The binder, an antibody Fv, covers a surface of the KTSC domain-containing protein from Luteibacter pinisoli that runs from a short helix, across a charged loop, to strands bearing aromatic side chains.

Target sequence: MMRERVDSSVMAAIGYDPDAQVMEVEFVSGAVYRYAPVSGALYARFRTASSLGQFFDAYIRDVVPFTRLV

Starting design: VH: EVQLVESGGGLVQPGGSLRLSCVASGLTLRYKDVSWVRQAPGKGLEWVSAIRGPRSRIYYSDSVKGRFTISRDSSMNTLYLQMDSLRVEDTAVYFCARDPYDSDDDYYEPTDYFAYWGQGTLVTVSS VL: QSVVTQPPSVSAAPGQKVTISCSGGSFNLEEQDVSWYQQLPGTAPKLLIYDNNKRPSGIPDRFSGSKSGTSATLDITGLQTGDEADYYCGTLDSTLHQSVFGGGTKLTVL

Here is the predicted structure of the unmutated complex.
């Protein structure tokens, strides 16, 4: 999955596969996590949020099942 | 010195209530994932409840849901467990346990293990 | 349903190796990281292994962890009498948002 760099103090890059409904988040620590399922609507709201960190905490963290990849 | 110190345990009759506290020193509970874990005499570890992250999301095991209430006072650096409608099977040592993340800033990475543990407080529910 | 199982006991002589297993059964440990805890008699649990195979500072390398498929293992080599303890595996059910511990394994050093 290709991840795009983002402007965030906590996340370095985010990738999304709409067919699999899988999101990957690379944190500034270098850790990479896979979140699934992530709907296209949820992903669109995330990437258009005024704060990626606040949105992630509100709607992704401890809400969407995850697996650590790195 | 880094410490988690539980208190508030004791002897109580079935149907009674207790409030446990866990005071942290040398580390913060603010924004962290913090849990209560209990151990009945001669038994294994059982996760009870957690309060997680900056939004303080709260989760309970099915065995305590509706009877126990977890809370956190970040200004006092203290985790609480209000235990109501206590049963004999709630008899255990109750441990406070925290995630590994030591930064004072917001922590957004998920965590799934406990780096810091208190020494526990004994709750005995008996007639 | 999250069920993680461990053998109730293992034993070996000083200097030998033991392996303690942690099996998810129907719980998919392949997708979740496993941690291991040591509980010496009368004490609190202590983290030995996190992220399947990493050791915190201060844990000797004779403790090692691994995960393959639906099973995780803790290996202890060069057994010492001070290693007599209960050992727990732990993980998170990220669907139910509940932490899960195995039933524990009592290690006896004969």
């Amino acid at each position: 999955m290709m991840r795009e760099r983002v402007d965030s103090s906590v996340m370095a890059a985010i990738g999304y596969d709409p067919d699999a409904q899988v999101m990957e988040v690379e944190f500034v620590s270098g850790a990479v996590y896979r979140y699934a399922p992530v709907s296209g609507a949820l992903y669109a709201r995330f990437r258009t949020a005024s704060s990626l960190g606040q949105f992630f905490d509100a709607y992704i963290r401890d809400v969407v099942p995850f697996t650590r990849l790195v | 010195e880094v410490q988690l110190v539980e208190s508030g345990g004791g002897l109580v009759q079935p149907g009674g209530s207790l409030r446990l506290s866990c005071v942290a020193s040398g580390l913060t509970l603010r924004y962290k994932d913090v849990s209560w874990v209990r151990q009945a005499p001669g038994k294994g570890l059982e996760w009870v409840s957690a309060i997680r992250g900056p939004r303080s999301r709260i989760y309970y095991s099915d065995s305590v849901k509706g009877r126990f209430t977890i809370s956190r006072d970040s200004s006092m650096n203290t985790l609480y467990l209000q235990m109501d409608s206590l049963r004999v099977e709630d008899t255990a040592v109750y441990f406070c346990a925290r995630d590994p993340y030591d930064s004072d800033d917001d922590y957004y990475e998920p965590t799934d293990y406990f780096a810091y543990w208190g020494q526990g407080t004994l709750v005995t529910v008996s007639s | 349903q999250s069920v993680v199982t461990q053998p109730p006991s293992v034993s070996a002589a000083p200097g030998q190796k033991v392996t303690i297993s942690c099996s998810g059964g129907s719980f998919n440990l392949e997708e979740q990281d496993v941690s291991w805890y040591q509980q010496l008699p009368g004490t609190a649990p202590k983290l030995l292994i996190y992220d399947n195979n990493k050791r915190p500072s201060g844990i000797p390398d004779r403790f090692s962890g691994s995960k393959s498929g639906t099973s995780a293992t803790l290996d202890i080599t060069g057994l010492q009498t001070g290693d007599e303890a209960d050992y727990y595996c732990g993980t998170l059910d990220s669907t139910l948002h509940q932490s899960v511990f195995g039933g524990g394994t009592k290690l006896t050093v004969l």

Structures and effects on binding all come from a computer model's assessment of the interface, and none is measured. Binder residues are marked HC (heavy chain) or LC (light chain) and numbered sequentially along each chain; unmarked residues belong to the target. Each candidate is built from the current lead, initially the starting design, and compared with it.

## HC Y108→L

HC Y108, in CDR-H3, packs against V10 and the helix residues G53, F56 and D57, while its backbone hydrogen-bonds to R61. Does HC Y108→L disrupt association with the target?

No, association is predicted to be promoted, and this candidate becomes the current lead. Leucine keeps those contacts, and nearby HC P110 now reaches F27. This largely nonpolar patch seems to suit a compact hydrophobic side chain, with no need for a ring or hydroxyl.

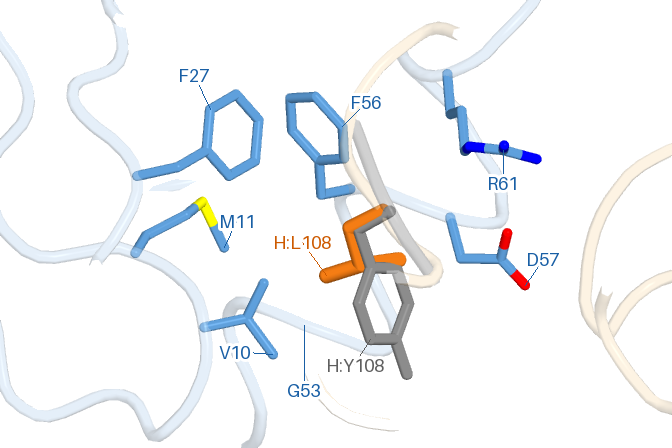
HC Y108→L near V10, F56 and D57, with the old side chain gray, the new one orange and target residues blue. The close-ups each come from a single predicted structure, whose polar contacts are dashed; some don't hold up in repeat predictions, and the text doesn't count them.

## HC E109→Q

HC E109 rests on F27 and hydrogen-bonds to S29 and, through its backbone, to R61. Can you tell me what HC E109→Q does to predicted affinity?

It lowers it. Glutamine preserves these contacts and adds Y33, although LC Q32 loses its hydrogen bond to the F66 backbone. Since the shape hardly changes, the missing negative charge may be responsible.

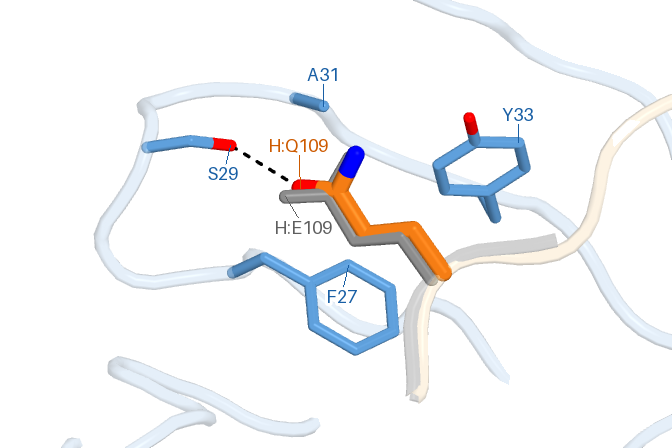
HC E109→Q with F27, S29 and Y33.

## HC R52→K

HC R52, in CDR-H2, lies against D62 in the target's loop. With HC R52→K, is binding tightened or loosened?

Loosened, by the look of the model. Lysine still touches D62, but the LC Q32 bond to F66 disappears. Positive charge alone seems insufficient; arginine's longer reach and broad tip may matter.

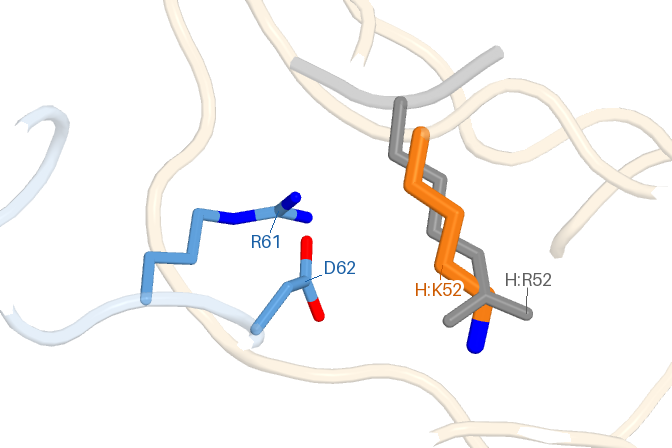
HC R52→K beside R61 and D62.

## LC D33→T

LC D33, in CDR-L1, packs against R68 and forms a salt bridge with it. Imagine a binder differing from the current lead only by LC D33→T. How would its affinity compare?

Its predicted affinity is lower. Threonine touches R68 but cannot pair with its charge, and LC D51 also stops packing against that arginine. The lost salt bridge is the likeliest cause.

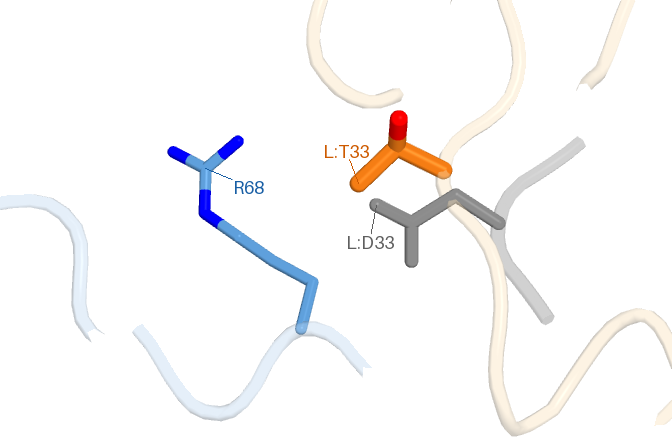
LC D33→T beside R68.

## HC Y101→L and LC E31→R

HC Y101 only grazes Y33, while the backbone of LC E31 hydrogen-bonds to T67. Is binding worse or better with HC Y101→L and LC E31→R together?

Worse, the model predicts. The leucine finds no stable partner, the arginine merely brushes F66 and T67, and LC D33 stops packing on R68. Reversing a charge near R34 and R68 may be unfavorable, but the two substitutions cannot be judged separately.

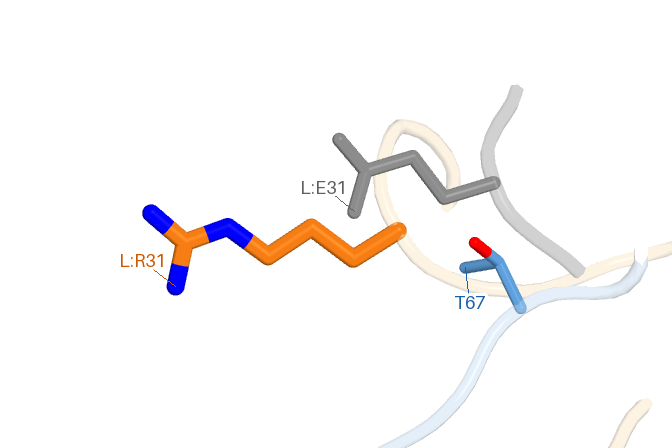
LC E31→R beside T67.

## HC Y59→F and HC P110→Y

HC Y59 packs on D62 and hydrogen-bonds to its backbone; HC P110 sits against F27, Y33 and F66. Do HC Y59→F and HC P110→Y disrupt association?

Yes, predicted association is severely disrupted, and the model cannot place the binder reliably. Phenylalanine lacks the hydrogen-bonding hydroxyl, and tyrosine may crowd the aromatic cluster. Either could contribute.

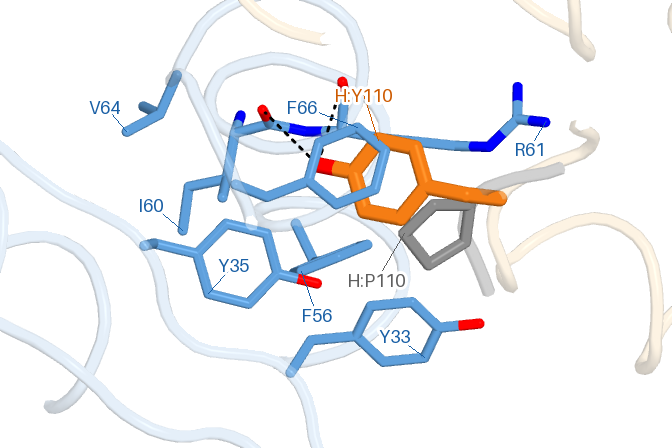
HC P110→Y with Y33, Y35, F56 and F66.

## HC P110→L

HC P110 holds its ring against the same aromatic cluster. What does HC P110→L alone do to predicted affinity?

It lowers it sharply, again leaving no trustworthy bound structure. Leucine is hydrophobic too, so what is missing is probably proline's compact shape or its restraint on the CDR-H3 backbone.

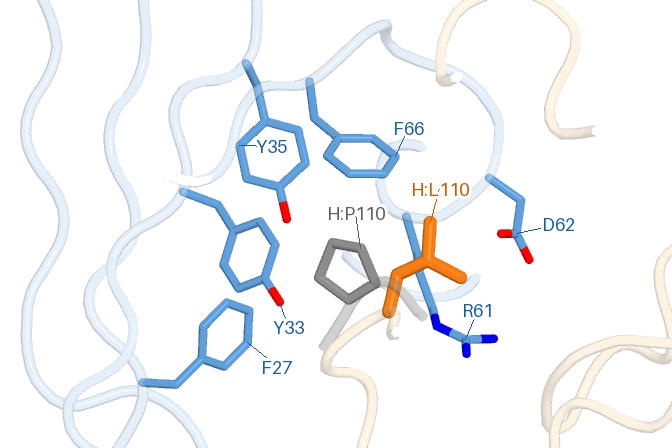
HC P110→L with F27, Y33 and F66.

## HC L108→V and HC P110→T

HC L108 covers V10 and the helix, and HC P110 meets the aromatic residues. With HC L108→V and HC P110→T, is binding tightened or loosened?

Greatly loosened, according to the model, which settles on no dependable arrangement. Valine may be too short, but it is not tested alone, and losing the proline could be enough to explain the result.

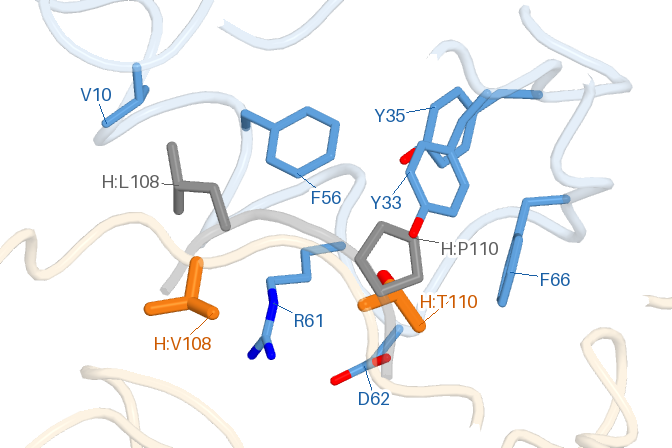
HC L108→V and HC P110→T with V10, Y33, F56 and F66.

## HC R55→K

HC R55, in CDR-H2, lies along the helix at D57 and A58. Suppose HC R55→K is the only difference from the current lead. How would affinity compare?

It is predicted to be lower. Lysine keeps the packing and even adds a hydrogen bond from its backbone to D57, so the contacts do not explain the decline.

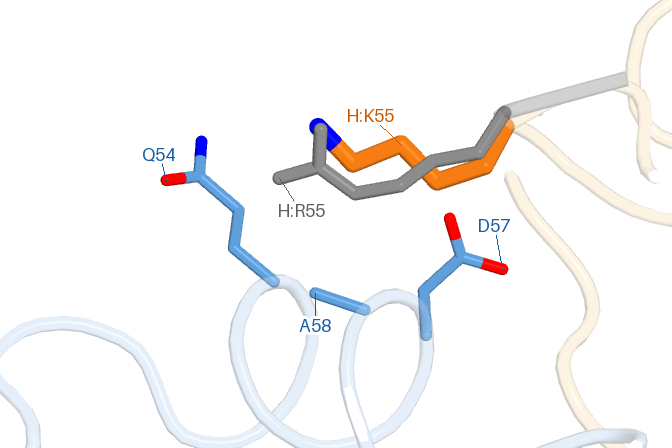
HC R55→K with Q54, D57 and A58.

## LC L92→Y

LC L92, in CDR-L3, packs against F66. Is binding worse or better with LC L92→Y?

Better in the prediction, making this the current lead. Tyrosine stays on F66, where an aromatic ring may fit more closely. Contacts also shift around the target's loop: HC R52 gains a salt bridge with D62 and HC R57 a hydrogen bond to the R61 backbone, while LC H97 loses its bond to the D62 backbone.

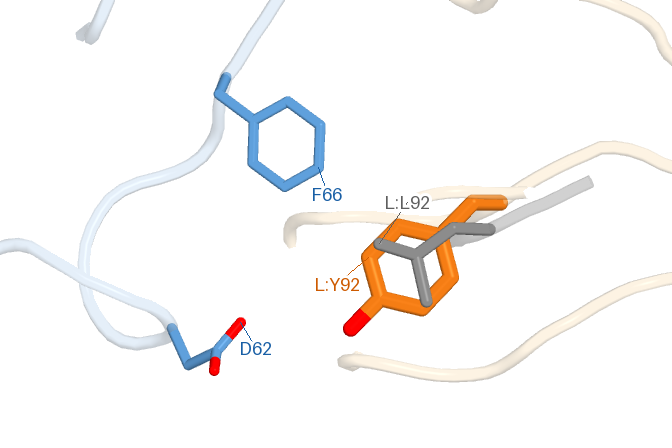
LC L92→Y with D62 and F66.

## HC Y107→K and LC D33→Y

HC Y107 makes only glancing contact with R61, and LC D33 pairs with R68. Do HC Y107→K and LC D33→Y disrupt association?

Yes, predicted association is weakened. The lysine's backbone hydrogen-bonds to R61, and the tyrosine packs on R68 and V70 and bonds to the L69 backbone. However, the salt bridge to R68 is gone, as is that between LC E31 and R34. This echoes LC D33→T, though the lysine may share the blame.

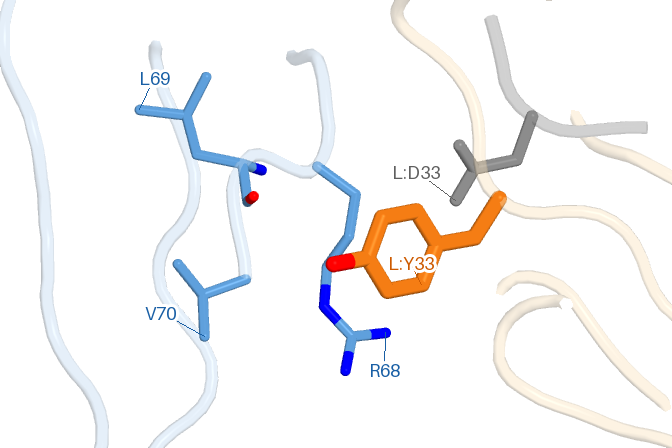
LC D33→Y with R68, L69 and V70.

## HC E109→H

HC E109 contacts F27, S29 and R61. What does HC E109→H do to predicted affinity?

It lowers it. Like glutamine, histidine retains those contacts and adds Y33. Both replacements remove the negative charge, which suggests that it helps even without a salt bridge, perhaps through longer-range attraction to R61.

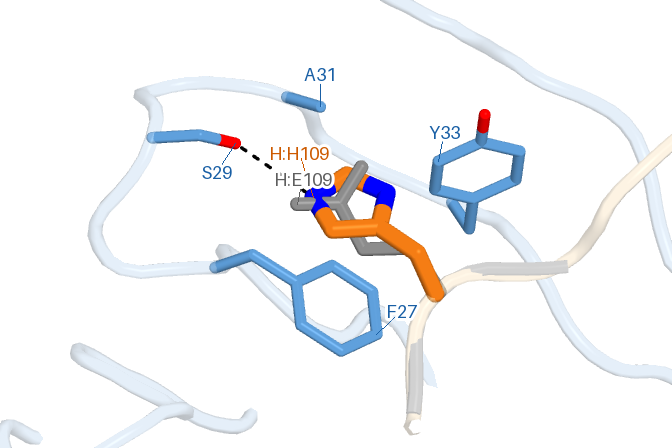
HC E109→H with F27, S29 and Y33.

## HC D112→L

HC D112, in CDR-H3, scarcely reaches F66. With HC D112→L, is binding tightened or loosened?

Loosened, to judge from the prediction. Leucine packs on F66 and R68, but hydrogen bonds from HC R57 to R61 and from LC D51 to R68 are lost. An acid may be a better neighbor for R68, or may help shape the CDR loop.

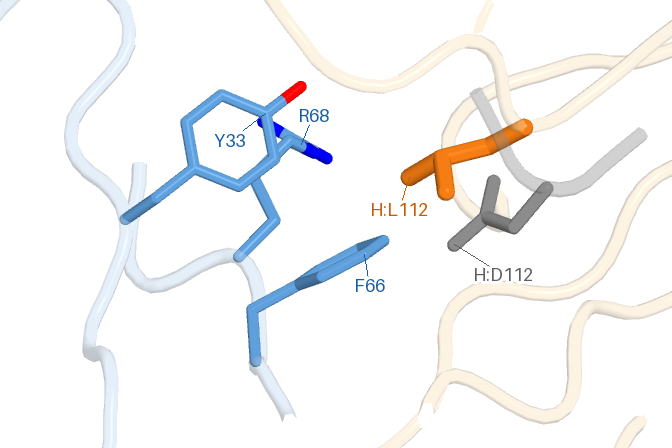
HC D112→L with Y33, F66 and R68.

## HC R52→W

HC R52 now both packs on D62 and forms a salt bridge with it. Imagine the current lead with only HC R52→W changed. How would its affinity compare?

Predicted affinity is far lower. Tryptophan touches D62 but offers no charge; HC R57 takes over the salt bridge and gives up its bond to R61. A bulky neutral ring appears poorly suited to this charged spot, where even lysine falls short of arginine.

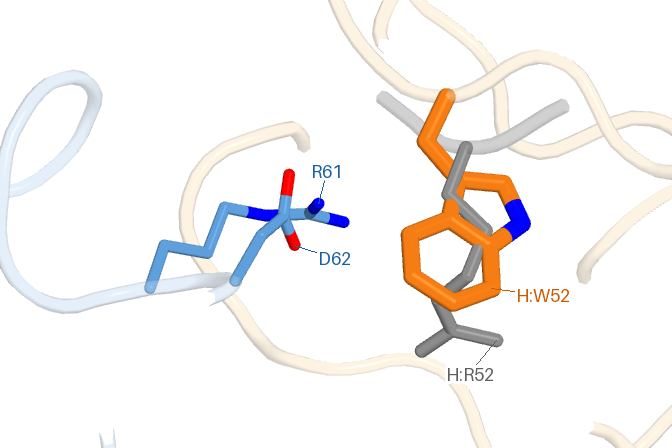
HC R52→W beside R61 and D62.

## HC D33→N and LC S94→K

HC D33, in CDR-H1, forms a salt bridge with R61 while sitting near the like-charged D62. LC S94 packs on P65 and F66 and hydrogen-bonds to the F66 backbone. Is binding worse or better with HC D33→N and LC S94→K?

Much worse in the model, with no reliable complex to inspect. Asparagine cannot form the salt bridge, and lysine may be too long for the serine's place. Their separate effects are unknown.

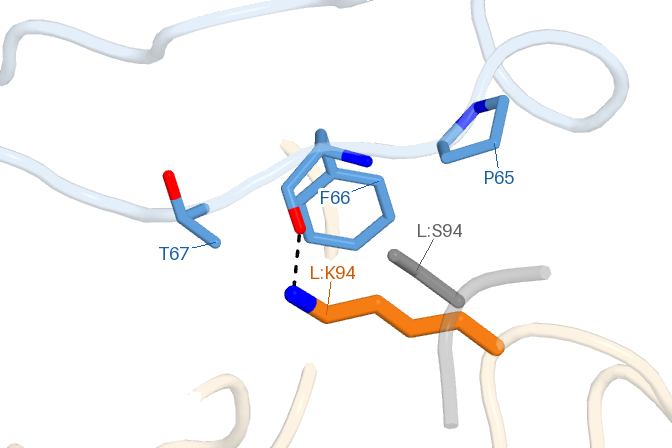
LC S94→K with P65, F66 and T67.

## HC Y101→R

HC Y101, in CDR-H3, has just a marginal contact with Y33. Does HC Y101→R disrupt association?

No, association is predicted to be promoted, and the candidate becomes the current lead. The arginine's only notable neighbor on the target is R61, whose like charge would ordinarily repel it. The contacts leave this gain unexplained.

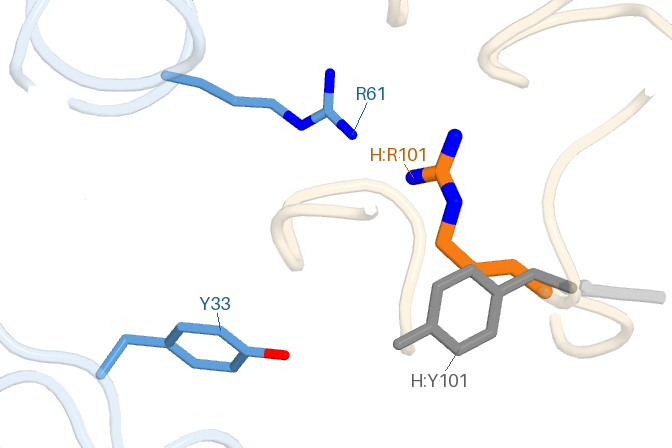
HC Y101→R with Y33 and R61.

## HC T111→R and LC E31→G

HC T111 brushes R61 and F66. LC E31 forms a salt bridge with R34 and hydrogen-bonds through its backbone to T67. What do HC T111→R and LC E31→G do to predicted affinity?

They raise it, and both are carried forward. The arginine has no steady target contact, while the glycine makes a backbone-to-backbone hydrogen bond with R68. HC Y107 gains packing on D57, and HC E109 and HC P110 gain contacts with Y33, though the backbone bonds from HC L108 and HC E109 to R61 disappear. Glycine's flexibility may let the binder settle differently, but neither substitution can be credited alone.

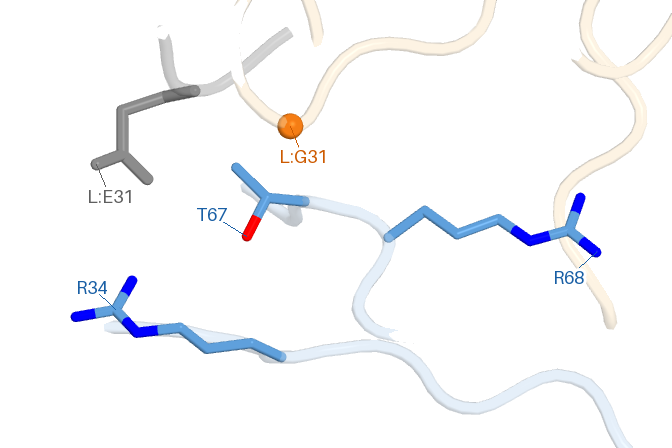
LC E31→G with R34, T67 and R68.

## LC S94→R

LC S94 lies against P65 and F66, hydrogen-bonding to the F66 backbone. With LC S94→R, is binding tightened or loosened?

Markedly loosened, by the model's account. Arginine still touches F66 but loses the hydrogen bond and the P65 contact, and LC Y92 comes away from F66. Consistent with the earlier lysine candidate, a long basic side chain seems to fit badly here.

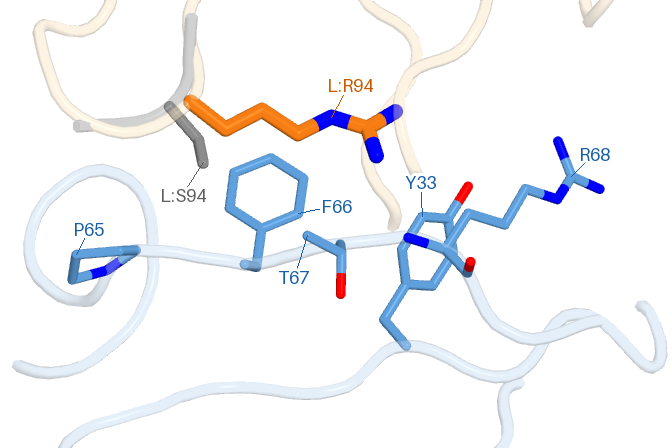
LC S94→R with P65, F66 and R68.

## What the predictions favor

The best design carries HC Y101→R, HC Y108→L, HC T111→R, LC E31→G and LC L92→Y. Its interface is modelled with confidence, and its predicted binding is far better than that of the starting design.

Final design: VH: EVQLVESGGGLVQPGGSLRLSCVASGLTLRYKDVSWVRQAPGKGLEWVSAIRGPRSRIYYSDSVKGRFTISRDSSMNTLYLQMDSLRVEDTAVYFCARDPRDSDDDYLEPRDYFAYWGQGTLVTVSS VL: QSVVTQPPSVSAAPGQKVTISCSGGSFNLEGQDVSWYQQLPGTAPKLLIYDNNKRPSGIPDRFSGSKSGTSATLDITGLQTGDEADYYCGTYDSTLHQSVFGGGTKLTVL

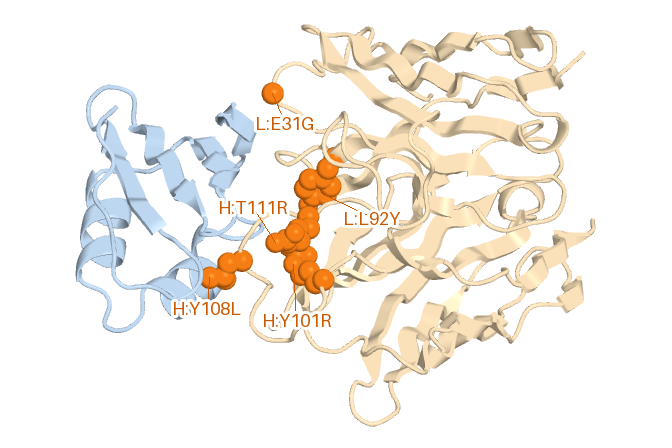
The final complex, with the target pale blue, the binder pale orange and side chains that differ from the start as orange spheres.

On the nonpolar surface, the predictions favor leucine over tyrosine at HC 108 against V10 and F56, proline at HC 110 against F27, Y33 and F66, and tyrosine over leucine at LC 92 on F66. Beside them, small, polar LC S94 bonds to the F66 backbone.

Around this core, they favor arginine at HC 52 for D62, aspartate at LC 33 for R68, and the acids HC E109 and HC D112. HC D33 pairs with R61, although its value is never isolated. Arginine is also preferred at HC 55 and HC 101, for unclear reasons, while HC R111 and LC G31 are supported only as a pair.

The changes to avoid most are replacing HC P110, putting a bulky neutral ring at HC 52 and placing a long basic residue at LC 94. Trading an acid for extra packing is also disfavored: on this target, added contacts alone do not ensure tighter predicted binding.